How does a binder grip a surface that is partly greasy and partly charged? On this target, a TusA family sulfurtransferase from Ferrimonas, the site is mostly helical and sets nonpolar side chains, which favor burial, beside lysines, whose tips need water or a polar partner. The binder is a nanobody.

Target, possibly a single domain of the protein: MHEPEQELIVDLRKLRCPMAFVQAKLAILSRQQGKPLVLLLSDRGTRTDVPRWLEKKQITFNILADHKAEMSVRITG

Starting binder: QVQLQESGGGLVQPGGSLRLSCAASGSTESIEAMGWYRQPPGKQREWVATIIFGVGPYYADSVKGRFAISRDNAKNTVYLQMNDLKPEDTAVYYCNALLGDGPSWGQGTQVTVSS

In silico complex, binder last:
Amino acid sequence: MHEPEQELIVDLRKLRCPMAFVQAKLAILSRQQGKPLVLLLSDRGTRTDVPRWLEKKQITFNILADHKAEMSVRITG
Amino acid sequence: QVQLQESGGGLVQPGGSLRLSCAASGSTESIEAMGWYRQPPGKQREWVATIIFGVGPYYADSVKGRFAISRDNAKNTVYLQMNDLKPEDTAVYYCNALLGDGPSWGQGTQVTVSS
Repeated sequence: MHEPEQELIVDLRKLRCPMAFVQAKLAILSRQQGKPLVLLLSDRGTRTDVPRWLEKKQITFNILADHKAEMSVRITG
Repeated sequence: QVQLQESGGGLVQPGGSLRLSCAASGSTESIEAMGWYRQPPGKQREWVATIIFGVGPYYADSVKGRFAISRDNAKNTVYLQMNDLKPEDTAVYYCNALLGDGPSWGQGTQVTVSS
């Protein structure tokens, strides 16, 4: 079955700080306009830093899941 | 604004070596990190290696011990030394640079590992 790509999922759960945050910023800044990006994060520092950074950059996002070991962030703006 | 120029790709036999170069020009003072990604035939682009300026290098598991990323600060150039090359390393290799305002990407250089 072939479905059209509606969003891009970037899984960063294997990475730790500082590389997790570097890869998160790269993915966010490289995103295609009009194509939502979902980041999967596990690193404790990165889960704090990514939302703060998005707010500072005024990039629209929402948190899809935020559990002890994982966070999923959708970037739309 | 930063422009990236890759070079060093080519055809090599298994077990061989290549050295890729990525020269950055423009407003290079704000670069936080530079790295390499690759796109194998028929597959999605995958991360290879990154050097975070002031911190050090990081590698994907599939290339650890075989590839080395390094930086020449005087030339604003990052290198990827690729040793013990395997057919699965065949891909278009892309350089990138991470800046606060947005990333820059090179156009890619082809690496082919074949008998």

Residues are numbered sequentially along each chain, not by an antibody scheme. Every structure and binding change here is a computed prediction, not an observation.

At the start, the binder's CDR2 covers target Pro18, Met19 and Val22, while CDR3 and the framework gather around target Leu26. Target Lys25 and Lys57 have polar partners in CDR1 and CDR3. Each trial makes one edit to the template, the best binder so far.

## Trial 1: Asp101→Gln

Does Asp101→Gln enhance binding?

Prediction: No, it is essentially unaltered, and the template stands. In CDR3, Asp101 only grazes target Leu29 and Lys57, and neutral glutamine finds no lasting partner. The charge seems dispensable here.

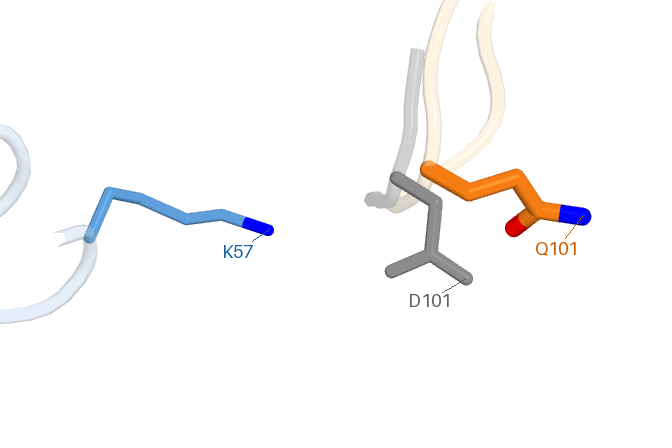
Asp101→Gln near target Lys57, with the old side chain gray, the new one orange and the target's residues blue. Only one of the repeated predictions is pictured each time, with dashes for its possible hydrogen bonds; the description keeps to bonds found in a majority of the models.

## Trial 2: Leu99→Ile

If the binder carried Leu99→Ile, would binding get stronger?

Prediction: No, it would stay about the same, so leucine remains. Either isomer at this CDR3 position just brushes target Leu29. Binder Trp47 loses its packing on target Gln23, and binder Pro103 on target Ser30, at no evident cost.

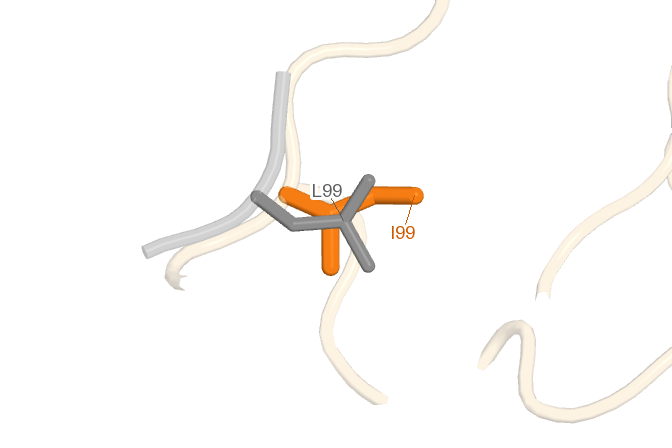
Leu99→Ile, with no target residue close enough to draw.

## Trial 3: Tyr58→Leu

Would Tyr58→Leu be worth keeping?

Prediction: No, binding declines sharply. In CDR2, Tyr58 rests against target Pro18 and Met19; with leucine, the binder cannot be placed reliably. Proline and methionine both pack well on aromatic faces, which leucine lacks, and that may explain the loss.

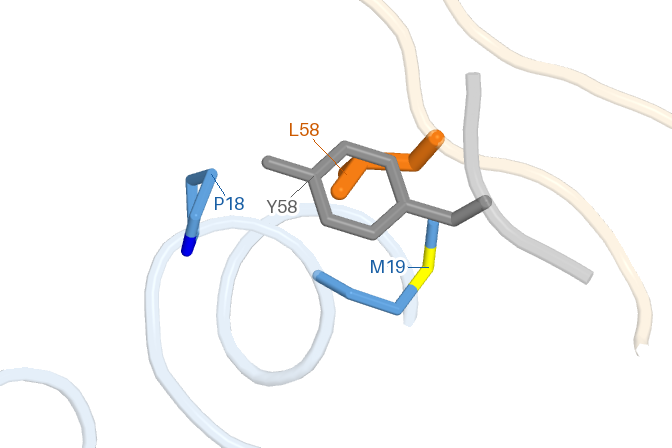
Tyr58→Leu beside target Pro18 and Met19.

## Trial 4: Ile52→Tyr

Should you prioritize Ile52→Tyr?

Prediction: No, binding falls steeply. Ile52, also in CDR2, nestles against target Pro18, Met19 and Val22, whereas the tyrosine variant has no dependable binding mode. The same patch that suits a ring at binder position 58 probably leaves no room for one here.

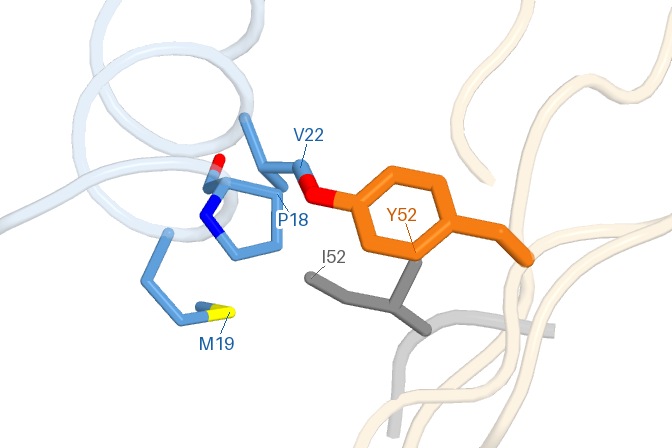
Ile52→Tyr beside target Pro18, Met19 and Val22.

## Trial 5: Gly102→Arg

Suppose Gly102→Arg were present. Would the binder be poorer?

Prediction: No, about as good as before, and the template is unchanged. Like glycine, arginine at this CDR3 position only skims target Leu29.

Other contacts rearrange. Binder Asp101 replaces Glu32 as the salt-bridge partner of target Lys25 and hydrogen-bonds to target Trp53. Binder Gln44 meets target Leu8, while binder Leu98 leaves target Val22 and Leu26. Gains and losses may cancel.

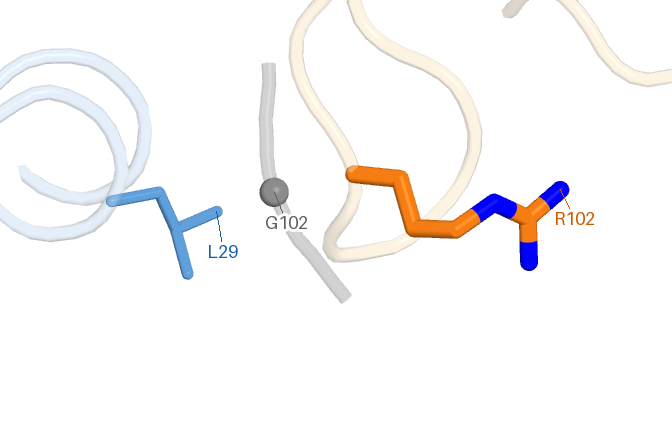
Gly102→Arg near target Leu29.

## Trial 6: Leu98→Tyr

Is Leu98→Tyr an improvement or a regression?

Prediction: A large regression in binding. Leu98 of CDR3 sits among target Val22, Lys25 and Leu26, and with tyrosine the binder's placement becomes uncertain. A long, rigid aromatic side chain is probably too bulky for this spot on the helix.

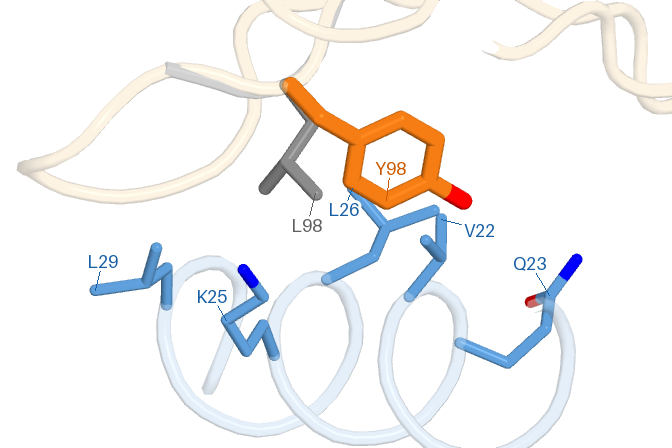
Leu98→Tyr laid onto the earlier design's pose, with target Val22, Gln23, Lys25, Leu26 and Leu29.

## Trial 7: Leu98→Arg

Is binding enhanced by Leu98→Arg?

Prediction: No, it is greatly diminished. No credible complex emerges to replace leucine's packing on target Val22, Lys25 and Leu26. Arginine is flexible but long, and it would likely push a positive charge into nonpolar surroundings beside a lysine.

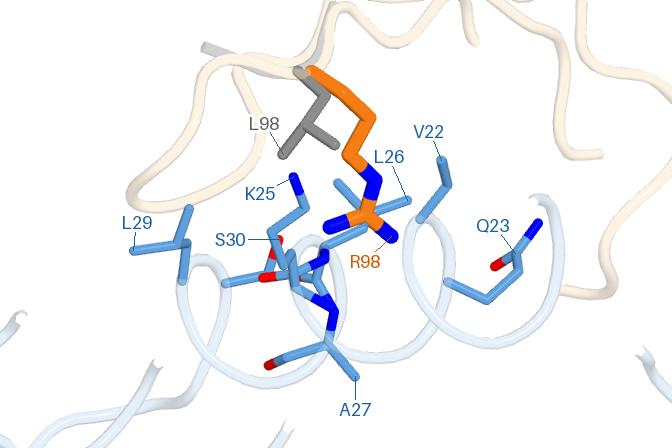
Leu98→Arg laid onto the earlier design's pose, with target residues including Val22, Lys25, Leu26 and Leu29.

## Trial 8: Glu32→Ala

With Glu32→Ala, would binding strengthen?

Prediction: No, it would weaken. Glu32 in CDR1 forms a salt bridge with target Lys25, which alanine cannot do, and the variant has no well-defined pose. The charge pair plausibly helps orient the binder.

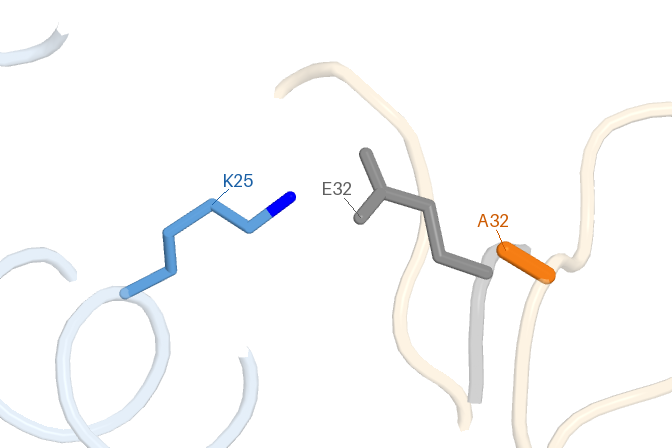
Glu32→Ala near target Lys25.

## Trial 9: Leu98→Ile

If Leu98→Ile were adopted, would it be worth keeping?

Prediction: No, binding declines, though less than with tyrosine or arginine. Leucine's fit against target Val22, Lys25 and Leu26 again gives way to an uncertain pose. Isoleucine matches leucine in size and greasiness but branches nearer the backbone, so shape itself appears to matter.

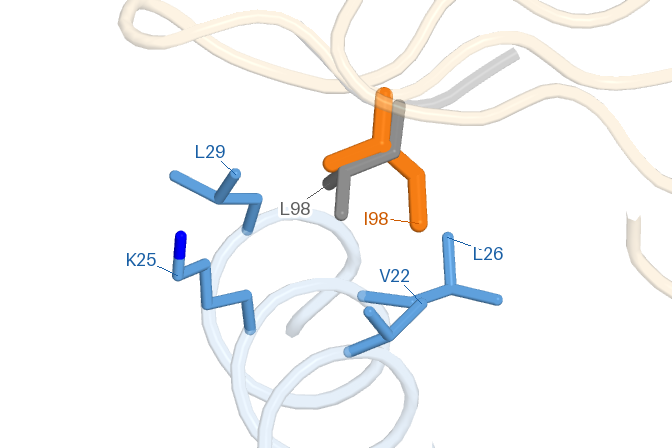
Leu98→Ile among target Val22, Lys25, Leu26 and Leu29.

## Trial 10: Gly100→Pro

Does Gly100→Pro deserve priority?

Prediction: Yes, binding rises, and this variant becomes the template. Proline preserves the backbone hydrogen bond that glycine makes from CDR3 to target Lys57. Elsewhere, binder Trp47, Asn96 and Pro103 lose their packing on target Gln23, Leu26 and Ser30, respectively.

The contacts therefore do not explain the gain. One possibility is that proline restricts a flexible loop to a shape suited to binding.

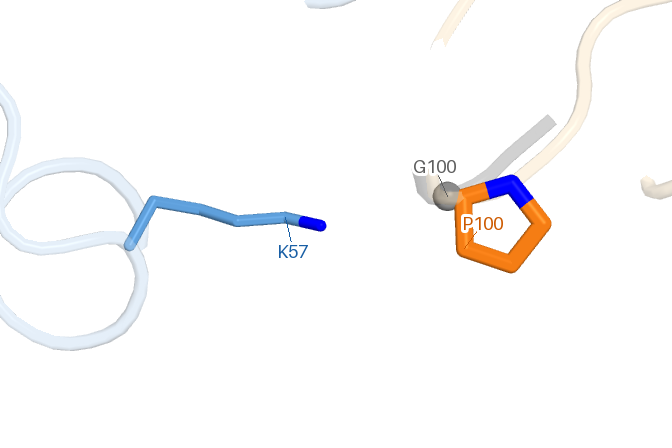
Gly100→Pro near target Lys57.

## Trial 11: Glu29→Ser

Would Glu29→Ser make the binder poorer?

Prediction: No, it binds about as well, and the template keeps glutamate. Neither residue at this CDR1 position holds a contact with the target. Unlike Glu32, this acid has no partner to lose.

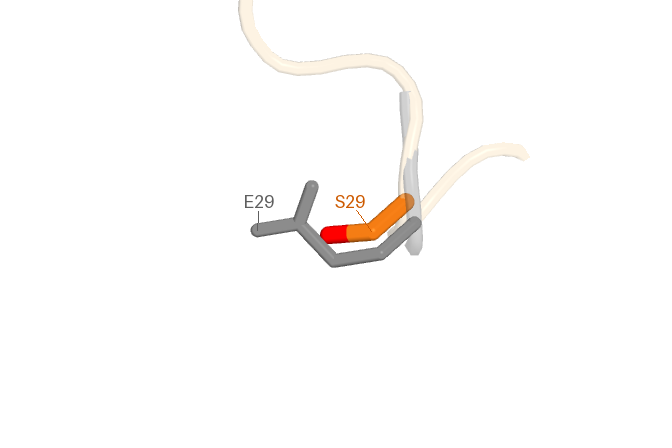
Glu29→Ser, with no target residue near enough to show.

## Trial 12: Tyr58→Met

Does Tyr58→Met improve on the template or regress?

Prediction: Binding regresses. Methionine still lies against target Pro18 and Met19, so the partners are unchanged. Taken with the leucine result, this suggests that a broad, flat ring covers them better than an aliphatic chain does.

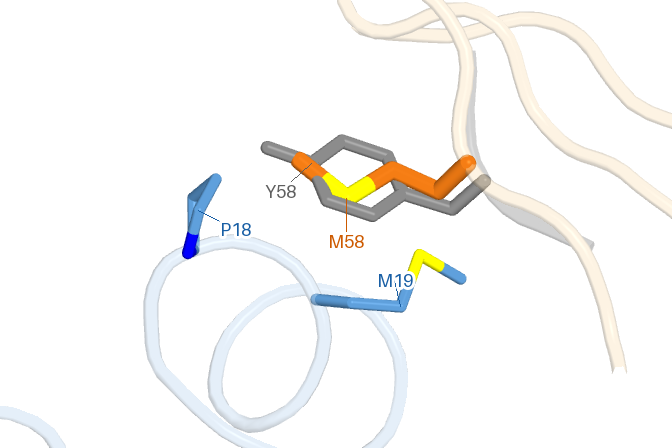
Tyr58→Met beside target Pro18 and Met19.

## Trial 13: Gly102→Asp

Does the Gly102→Asp variant show enhanced binding?

Prediction: No, binding is essentially unaltered, so glycine stays. Aspartate gives up glycine's glancing contact with target Leu29. Meanwhile, binder Trp47 settles on target Gln23, and binder Asn96 and Trp105 on target Leu26. Since the position tolerates either charge, it probably faces mostly solvent.

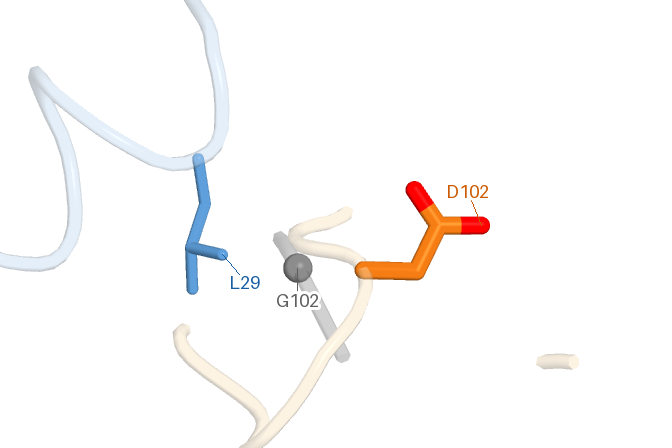
Gly102→Asp near target Leu29.

## Trial 14: Ile52→Val

If the binder carried Ile52→Val, would it bind more strongly?

Prediction: No, about the same, and isoleucine is retained. Valine, one carbon smaller, keeps target Pro18 but no longer packs against Met19 or Val22. This position seems to forgive a small trim far more readily than tyrosine's added bulk.

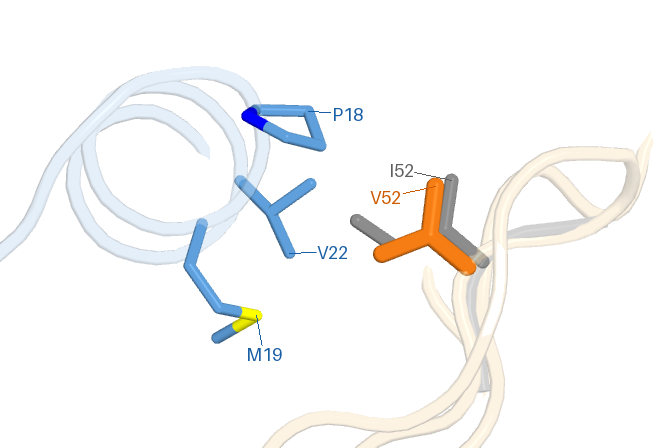
Ile52→Val beside target Pro18, Met19 and Val22.

## Trial 15: Pro103→Ala

Would Pro103→Ala be worth adopting?

Prediction: Yes, binding improves greatly, and the edit joins Pro100 in the template. In CDR3, Pro103 leans on target Leu26 and Leu29, while alanine keeps only Leu29. Binder Asn96 and Trp105 now pack against target Leu26, and binder Trp47 against target Gln23, which loses its hydrogen bond to binder Tyr37.

Those same packing gains bring no benefit with Gly102→Asp, so they are an incomplete explanation. Removing the proline ring may let the loop sit more comfortably against the helix.

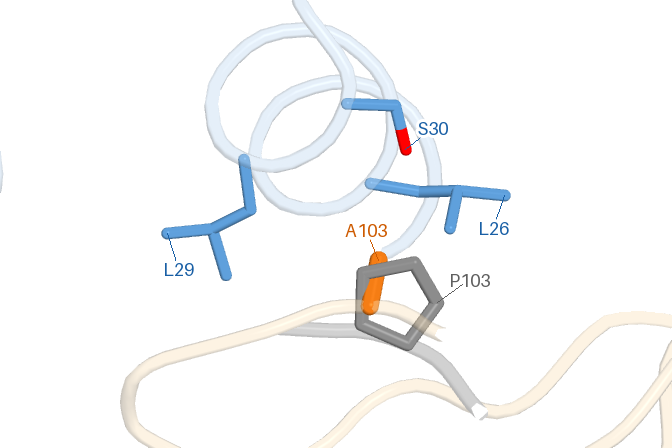
Pro103→Ala beside target Leu26, Leu29 and Ser30.

## Trial 16: Ala33→Pro

Should Ala33→Pro be prioritized?

Prediction: No, binding drops heavily, and alanine stays. Both residues at this CDR1 position make only faint contact with target Val22. However, binder Ile52 slips off Val22, and binder Ala103 off target Leu29. Proline restricts the backbone and removes its amide hydrogen, so it may distort the structure supporting the binding loops.

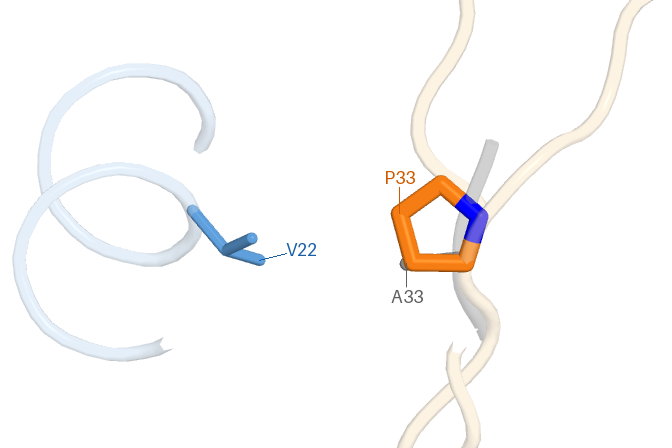
Ala33→Pro near target Val22.

## What the target asks of a binder

The best design overall carries Gly100→Pro/Pro103→Ala and is predicted to bind far better than the starting nanobody, with a confidently modelled interface.

Final binder: QVQLQESGGGLVQPGGSLRLSCAASGSTESIEAMGWYRQPPGKQREWVATIIFGVGPYYADSVKGRFAISRDNAKNTVYLQMNDLKPEDTAVYYCNALLPDGASWGQGTQVTVSS

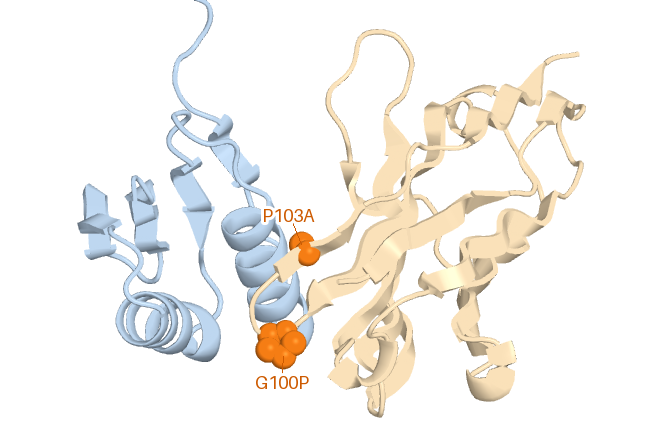
The whole final complex, with the target pale blue, the binder pale orange and the side chains changed by Gly100→Pro/Pro103→Ala as orange spheres.

The predictions favor closely fitted nonpolar side chains over target Pro18, Met19, Val22 and Leu26. On the binder, that means the aromatic Tyr58, a compact isoleucine or valine at 52, and leucine at 98. Binder Tyr37, Trp47, Thr50, Asn96 and Trp105 complete the packing, with Trp105 also hydrogen-bonding to target Ser30, though none of these is tested by an edit.

For the lysines, the predictions favor an acid at binder position 32, facing target Lys25. Target Lys57 takes a backbone hydrogen bond from binder Pro100 and, in the final model, a salt bridge from Asp101, whose worth in that design is untested. In CDR3, proline is favored at 100 and a small alanine at 103, against target Leu29.

The edits tried at binder positions 29, 99, 101 and 102 make little predicted difference. What the predictions advise against is added bulk at 52, added bulk, positive charge or altered branching at 98, losing the ring at 58 or the acid at 32, and proline at 33.